# Changing a minibinder against HxlR, side chain by side chain

The target is the HTH-type transcriptional activator HxlR from Methanomicrobia.

Target sequence: MQKESKRCTMYEDDICLCSIEGIMGILSKKWALLIISAIGNNQKLRYNELEKKLDKISPKTLADRLKELENANIIKRESFAQIPPRVEYSLTKEGAELRDAVMPLIKWVSLKDAQR

Starting binder: MTREELIKKIEEFFKKVEENGAEDASPKEWKELFLEQLDLLIENGGDEEEIEKYKDSYKDIAYAILPEELREEMSELFDEELEFAKEERKKRQ

In silico complex, binder last:
């Protein structure tokens, strides 16, 4: 018997619309969608390249977002023991699917911003 | 600063990294690369563009792998390594 606990209070076509936990909670934070888009558009990016692409993000905020996205299996980090050492971020399979699902939203927002 | 003093600082830093639980990295492997890097910098140096690539790389490592309290120390350690290498190149010319 499943315990009586939190229930979704907003449904459309049997899809719960009101979860701010899990992935939706991560994606709603500032910079999360832009980070996913930037990585997907460039296939692989280093921390410093992301910092330069994301105007005015603080180093700590970028590090926190990258860690959150990594823990959610949206991005992956690869380290290379070379001189100088190299660390790269890329999308996981799940992250690529998420980016594809989000891309229409990003395009819509970009078009509306260009009309202002 | 002597070579032995610099090597001790490098070893002490990577011991702290190991003790503070660096994510995903092998601190011993990173230490060996950092020590090898010293000899390469002494022999070959680098123009400003190459040096900037090193600094970018160590910023990447600091924010991707190191605990927050060690991030600035890695950058400072590289600066010390670079200055030592510059002085050694002058002596050998």
């Amino acid at each position: 018997m499943q315990k009586e606990s939190k229930r979704c209070t907003m449904y459309e076509d049997d899809i719960c619309l009101c979860s701010i936990e899990g992935i939706m909670g991560i994606l709603s934070k500032k910079w999360a969608l832009l980070i996913i888009s930037a990585i997907g558009n460039n296939q692989k990016l280093r921390y410093n390249e992301l910092e330069k692409k994301l105007d005015k993000i603080s180093p700590k905020t970028l590090a926190d977002r990258l860690k959150e996205l990594e823990n959610a299996n949206i991005i992956k980090r690869e380290s290379f023991a070379q001189i100088p050492p190299r660390v790269e971020y890329s999308l996981t399979k799940e992250g690529a699917e998420l980016r594809d699902a989000v891309m229409p939203l990003i395009k819509w927002v970009s078009l509306k911003d260009a009309q202002r | 600063m002597t070579r032995e003093e610099l090597i001790k600082k490098i070893e002490e830093f990577f011991k702290k990294v190991e003790e503070n639980g660096a994510e995903d990295a092998s601190p011993k492997e990173w230490k060996e690369l950092f020590l090898e890097q010293l000899d390469l910098l002494i022999e070959n140096g680098g123009d400003e563009e190459e040096i900037e690539k090193y600094k970018d790389s160590y910023k990447d490592i600091a924010y991707a792998i190191l605990p927050e309290e060690l991030r600035e120390e890695m950058s400072e350690l590289f600066d010390e390594e670079l200055e030592f290498a510059k002085e050694e190149r002058k002596k050998r010319q």

All structures and effects on binding described here are computed estimates, and none has been tested experimentally.

## 1. D56T

In the starting binder, our first template, D56 on helix 3 hydrogen-bonds to the target's N48. Given D56T, the model would expect essentially unaltered binding. Threonine rests against N48 instead, which suggests that neither the charge nor that hydrogen bond is essential. The template keeps D56.

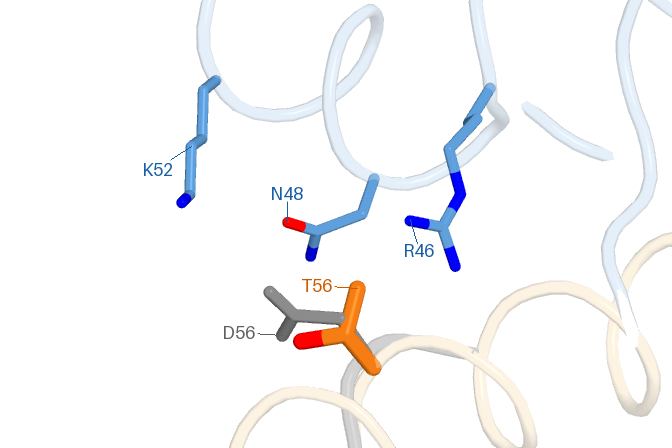
D56T, with the old side chain in gray, the new one in orange and target residues R46, N48 and K52 in blue. Only one of the repeated predictions is pictured each time, with dashes for its possible hydrogen bonds; the text counts only contacts that most of the models share.

## 2. K53E

The binder's K53, on helix 3, has no lasting contact with the target. For K53E, the model expects binding to rise. Glutamate forms a salt bridge with the target's R46, and binder I65 settles against target R77. The reversal probably helps by putting an opposite charge near the arginine. This mutant becomes the template.

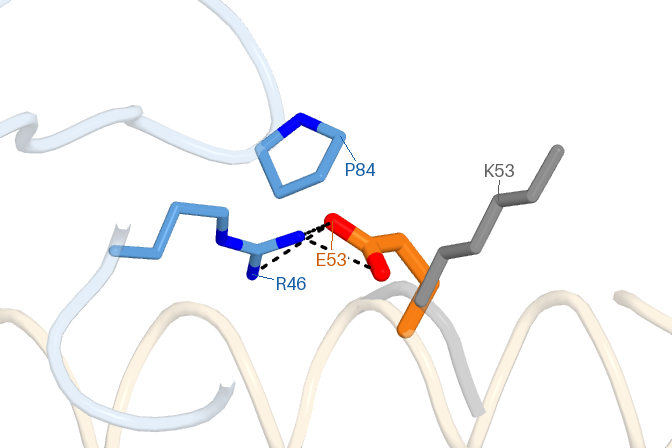
K53E beside the target's R46 and P84.

## 3. W30Q, D56Q and I65D

Binder W30, on helix 2, lies against the target's S79 and P85. On helix 3, D56 grazes target R46 and N48, while I65 leans on target R77. Predicted binding, given W30Q, D56Q and I65D, drops sharply. The model cannot place this mutant reliably. Making two hydrophobic contact residues polar is a plausible cause, though no single change can be blamed.

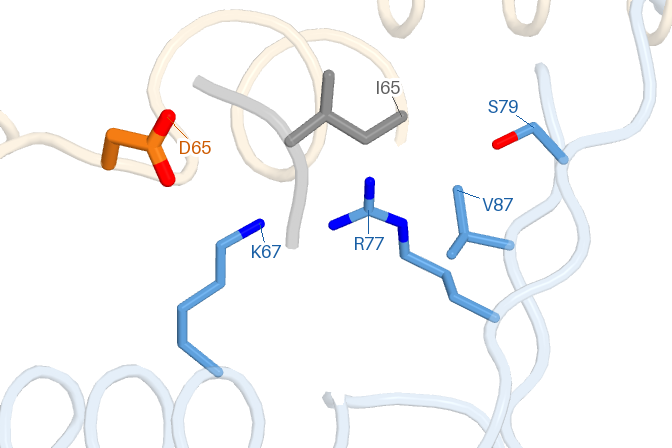
I65D, with the mutant laid onto the template's pose, near target K67, R77, S79 and V87.

## 4. Y58W

The ring of binder Y58, on helix 3, sits against the target's P85. Per the model, Y58W probably impairs recognition of the target. Tryptophan still meets P85, but the salt bridge from binder D24 to target R77 disappears. The larger ring may unsettle its present neighbors.

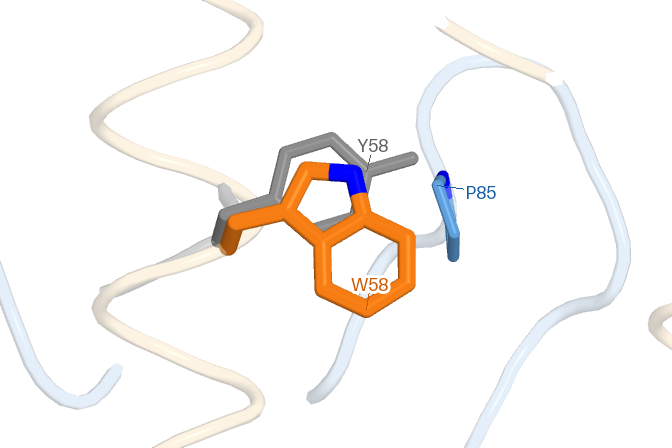
Y58W next to the target's P85.

## 5. Y58F

Y58F removes the hydroxyl from the same tyrosine over target P85. When it comes to this change, predicted binding gets much worse. Phenylalanine keeps the proline contact, so the contacts do not explain the loss. The template retains Y58.

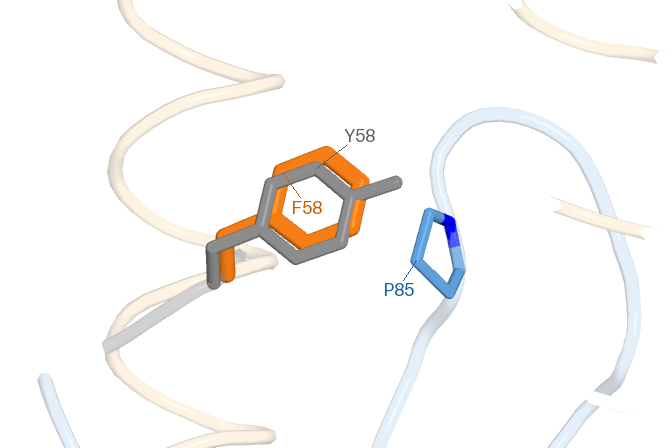
Y58F next to the target's P85.

## 6. E29A, E53K and R71K

Binder E29 on helix 2 touches target A81, E53 pairs with target R46, and R71 on helix 4 just reaches target A63. In the prediction, combining E29A, E53K and R71K appears to compromise binding severely. No dependable pose emerges. Undoing the helpful charge reversal at position 53 likely contributes, but the other changes may too.

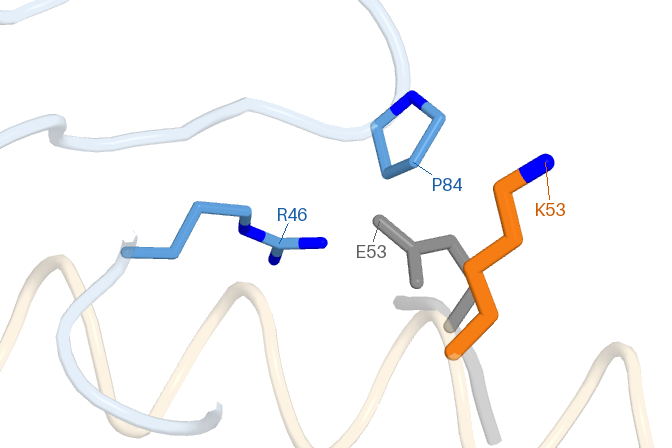
E53K with target residues R46 and P84.

## 7. D60N

Binder D60, on helix 3, nestles against the target's R46 and Y47, forming a salt bridge with R46 and a hydrogen bond to the backbone of target N48. Given D60N, the model would expect greatly diminished binding.

Asparagine keeps the Y47 contact and the hydrogen bond, but R46 loses its bridges to both binder positions 60 and 53. Binder A64 also trades target Y89 for V87. Because aspartate and asparagine are nearly the same shape, the negative charge is probably what matters.

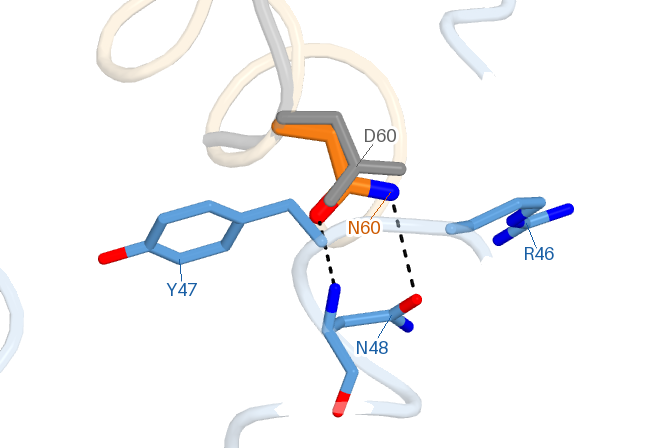
D60N among the target's R46, Y47 and N48.

## 8. L40A, D60P and Y63M

Binder L40 on helix 2 touches target I83, D60 holds target R46, and Y63 on helix 3 covers target Y47, P59 and A63. For L40A, D60P and Y63M together, the model expects binding to fall steeply. It finds no convincing placement. Proline removes an apparently important charge and may distort the helix, while the other changes shrink packing surfaces.

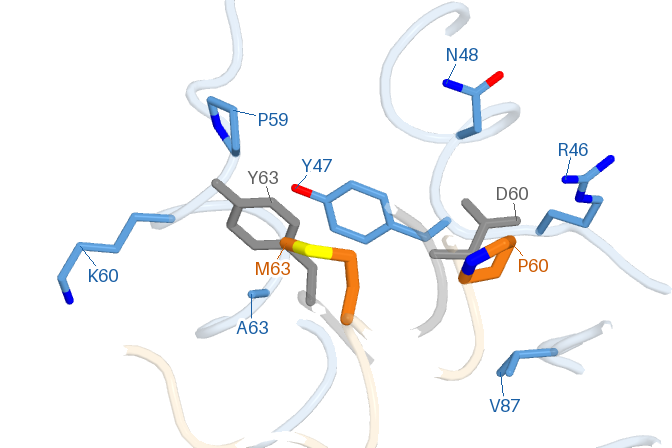
D60P and Y63M, laid onto the template's pose, with target R46, Y47, N48, P59, K60, A63 and V87.

## 9. Y58W, K59R and I61V

On binder helix 3, Y58 and I61 both touch target P85, and K59 forms a salt bridge with target E51. Modeled binding, given Y58W, K59R and I61V, rises. W58 and V61 stay on P85, while R59 keeps the bridge and adds a hydrogen bond to target N48. Binder D56 gains a backbone hydrogen bond to N48 and binder S57 closes onto P85, though the binder's A64 and I65 loosen their contacts.

Y58W alone is unfavorable, so context seems to matter. The smaller valine may make room for tryptophan, or arginine's extra bond may outweigh its cost. All three changes enter the template.

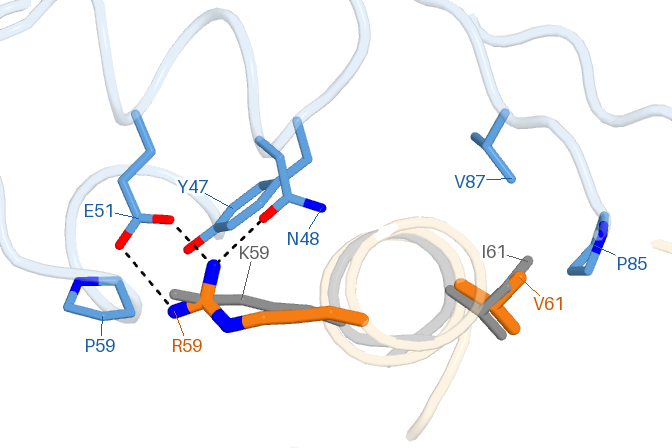
K59R and I61V with target Y47, N48, E51, P59, P85 and V87.

## 10. D56N

Binder D56 now rests on target N48 and makes a backbone hydrogen bond to it. Per the model, D56N probably leaves recognition intact. Asparagine stays against N48 without that bond. As with threonine, the charge here seems dispensable. The template is unchanged.

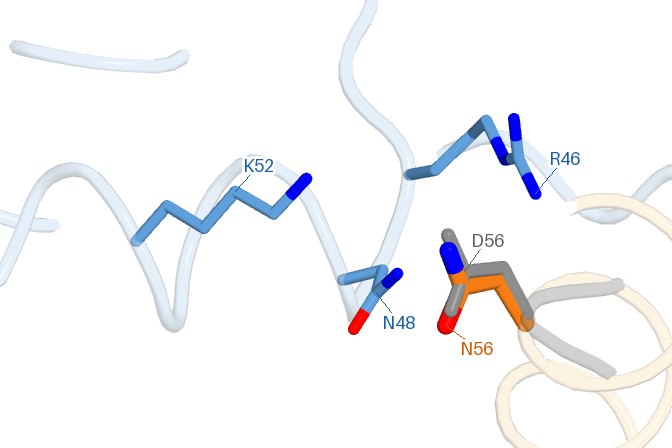
D56N near the target's R46, N48 and K52.

## 11. E23Q, D24W and S57A

In a binder loop, E23 pairs with target K67, while D24 pairs with target R77 and hydrogen-bonds to target S79. On helix 3, S57 touches target P84 and P85 and hydrogen-bonds to the latter's backbone. When it comes to E23Q, D24W and S57A, predicted binding gets far worse.

Both loop residues disengage, and A57 keeps only P84. The binder shifts, bringing its R3, L6 and I7 onto target I83. The lost polar contacts probably help set its orientation.

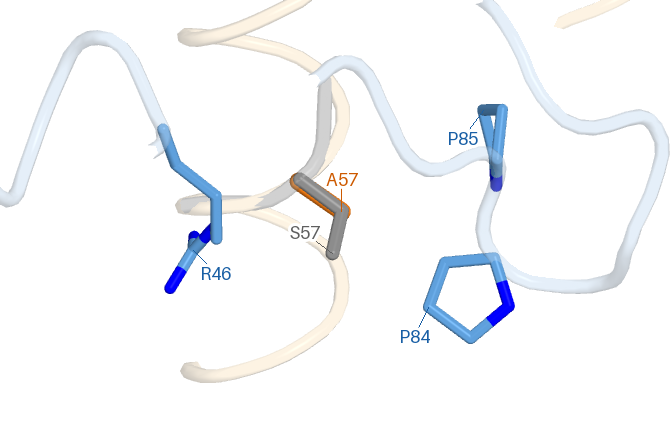
S57A with target residues R46, P84 and P85.

## 12. E36Q

Binder E36, on helix 2, lies alongside target I83. In the prediction, E36Q appears to be neutral. Glutamine makes the same contact, suggesting that shape counts for more than charge here. The template keeps E36.

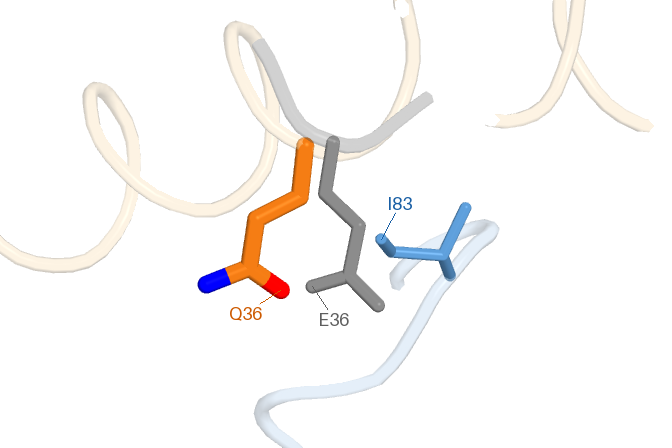
E36Q beside the target's I83.

## 13. E36M

This time the glutamate beside target I83 becomes methionine. Given E36M, the model would expect much weaker binding. M36 finds no stable partner, binder R3, L6 and I7 move onto I83, and binder E23 and D24 lose their salt bridges. Methionine might seem a natural match for isoleucine, but the contrast with glutamine hints that this position needs a polar tip.

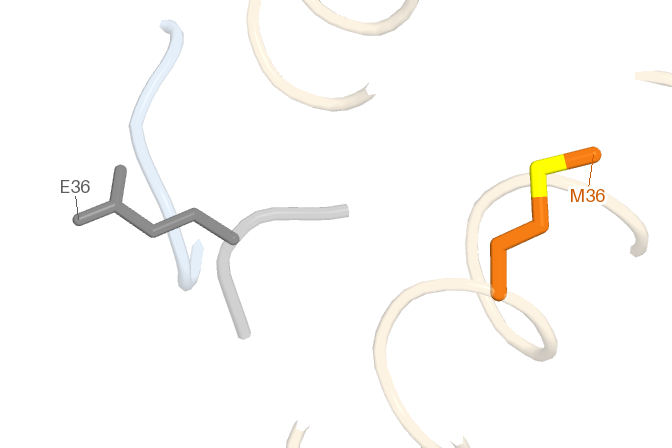
E36M, with the old binder laid onto the new pose and no target residue near enough to draw.

## 14. I65F

Binder I65, on helix 3, now only brushes the target's R77, S79 and V87. For I65F, the model expects binding to fall a long way. The ring presses on R77, but binder D24 loses its bonds to R77 and S79, and binder E23 releases target K67. The binder's N-terminal residues again meet target I83. The added bulk may crowd out the acidic loop.

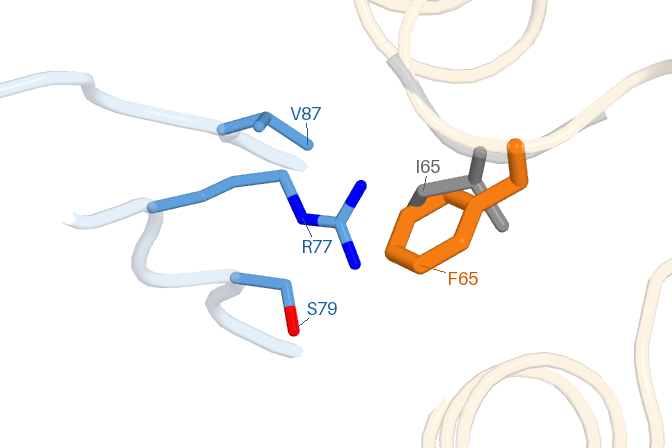
I65F with the target's R77, S79 and V87.

## 15. L33F, E36K and Y63R

On binder helix 2, L33 spans target A81, Q82 and I83, and E36 also meets I83. Binder Y63 rests on target Y47 and P59. Computed binding, given L33F, E36K and Y63R, drops heavily.

R63 keeps Y47 and gains a salt bridge with target E51, but F33 and K36 come away, the pose moves and the binder's acidic loop loses its bridges. One new ion pair apparently cannot offset that disruption.

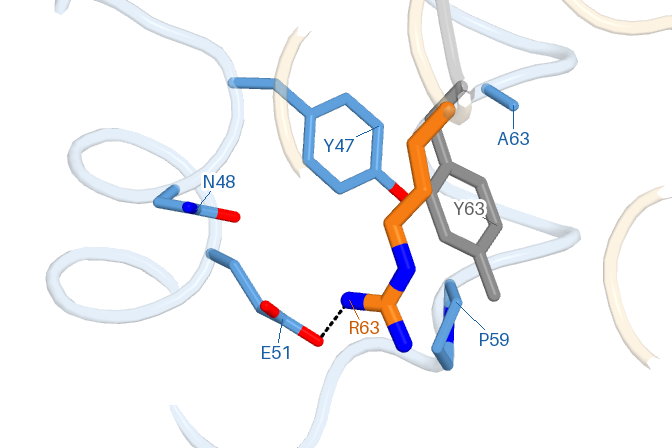
Y63R among target Y47, N48, E51, P59 and A63.

## 16. L33Y, E53H and D60A

Binder L33 lies along target A81 to I83, while binder E53 and D60 both pair with target R46. Per the model, the combination of L33Y, E53H and D60A probably impairs recognition severely. The resulting pose is too uncertain to interpret. Removing both acidic partners of R46 is a likely cause, consistent with D60N, although the bulkier Y33 may contribute.

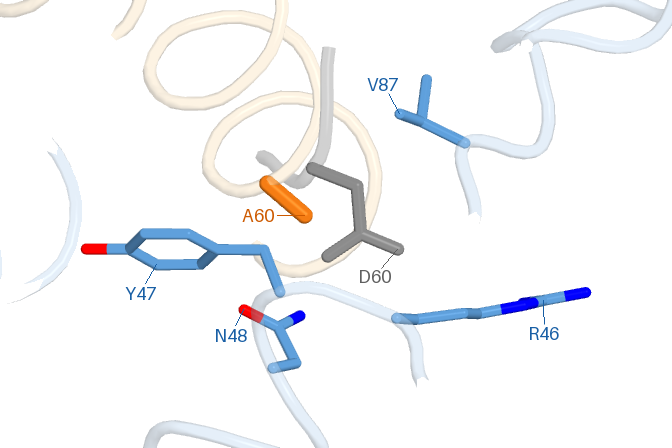
D60A with target R46, Y47, N48 and V87.

## 17. D24K, D56S and A64G

Binder D24 bonds to target R77 and S79, D56 meets target N48, and A64 on helix 3 skims target R77, V87 and Y89. When it comes to D24K, D56S and A64G, expected binding gets much worse.

S56 hydrogen-bonds to target R46 and N48, and G64 remains marginal. However, K24 detaches, and binder W30 and L33 lose contacts. Lysine may be repelled by R77, and glycine may loosen the helix.

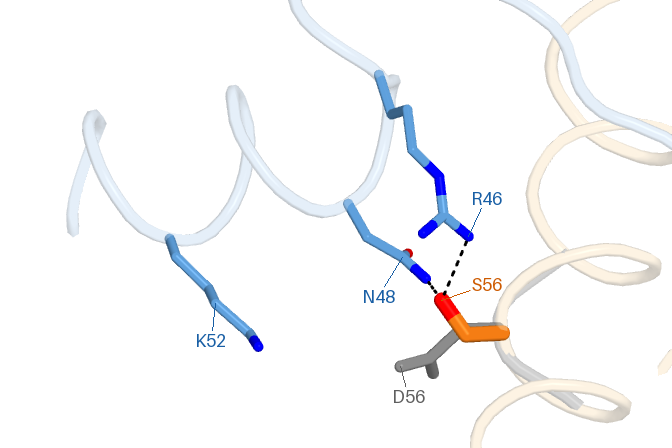
D56S near the target's R46, N48 and K52.

## 18. S57A

Binder S57 fits against target P84 and P85 and hydrogen-bonds to the P85 backbone. In the prediction, S57A alone appears to compromise binding badly. Alanine touches only P84, the binder repositions, and its E23 and D24 lose their bridges. Since only a hydroxyl is removed, its hydrogen bond probably helps hold the whole interface in register.

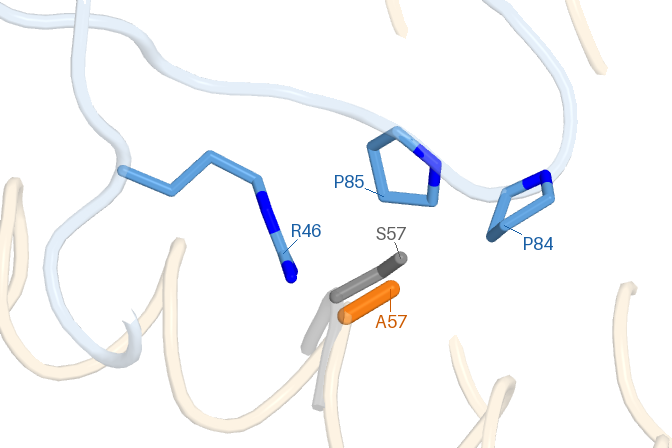
S57A beside target R46, P84 and P85.

## 19. E53D, Y54F and E68H

Binder E53 pairs with target R46, its neighbor Y54 leans on target I83 and P84, and E68 on helix 4 pairs with target K60. Given E53D, Y54F and E68H, the model would expect strongly diminished binding.

The pose slips, D53 loses R46, and F54 and H68 only graze P84 and K60, respectively. Aspartate may be too short to reach, but its effect cannot be separated from the other changes.

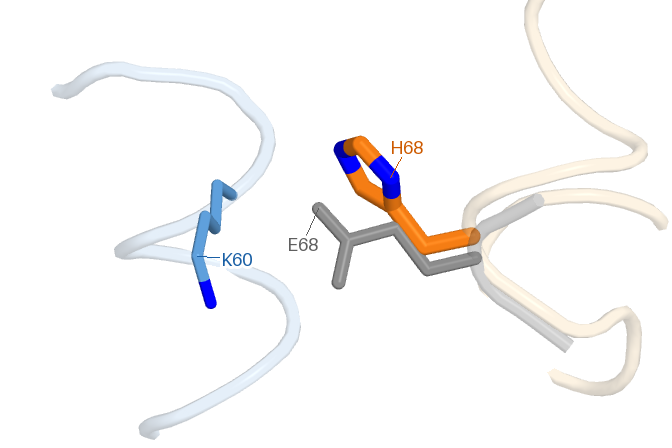
E68H next to the target's K60.

## What this target wants from a binder

The best design is mutant 9, which carries K53E, Y58W, K59R and I61V. Its modeled interface is confident, and its predicted binding is far better than that of the starting binder.

Final binder: MTREELIKKIEEFFKKVEENGAEDASPKEWKELFLEQLDLLIENGGDEEEIEEYKDSWRDVAYAILPEELREEMSELFDEELEFAKEERKKRQ

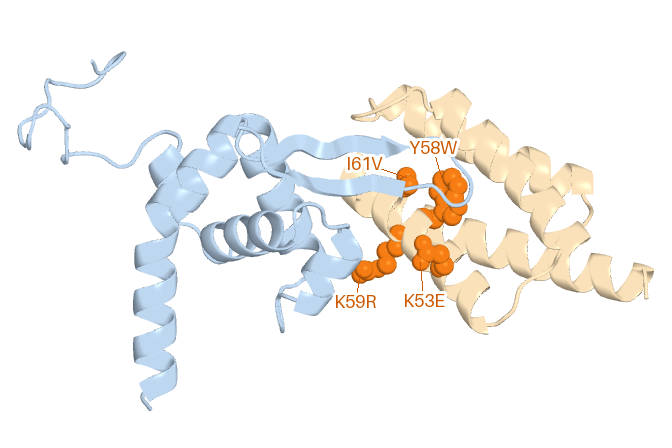
The final complex, with the target in pale blue, the binder in pale orange and side chains that differ from the start as orange spheres.

The predictions favor acidic side chains facing the target's basic ones. The clearest cases are binder E53 and D60, both paired with target R46. Binder E23, D24 and E68 meet target K67, R77 and K60, respectively, though none is changed on its own. The target's E51 takes a basic partner, and arginine at binder position 59 also reaches target N48.

They also favor a close fit around the target's loop from A81 to P85. The binder supplies hydrophobic and aromatic surface through W30, L33, L40, Y54, W58 and V61, with further packing from Q37 and a hydrogen bond from the small S57. Position 36 accepts glutamate or glutamine, and W58 is favored only in company with R59 and V61. Away from that loop, binder Y63 covers target Y47 and P59, while position 56 tolerates threonine or asparagine.

The predictions argue against neutralizing binder D60, removing the S57 hydroxyl, or placing methionine at 36 or phenylalanine at 58 or 65. They favor keeping the charge pairs and the fit around the loop together, since a new local contact does not appear to make up for losing either.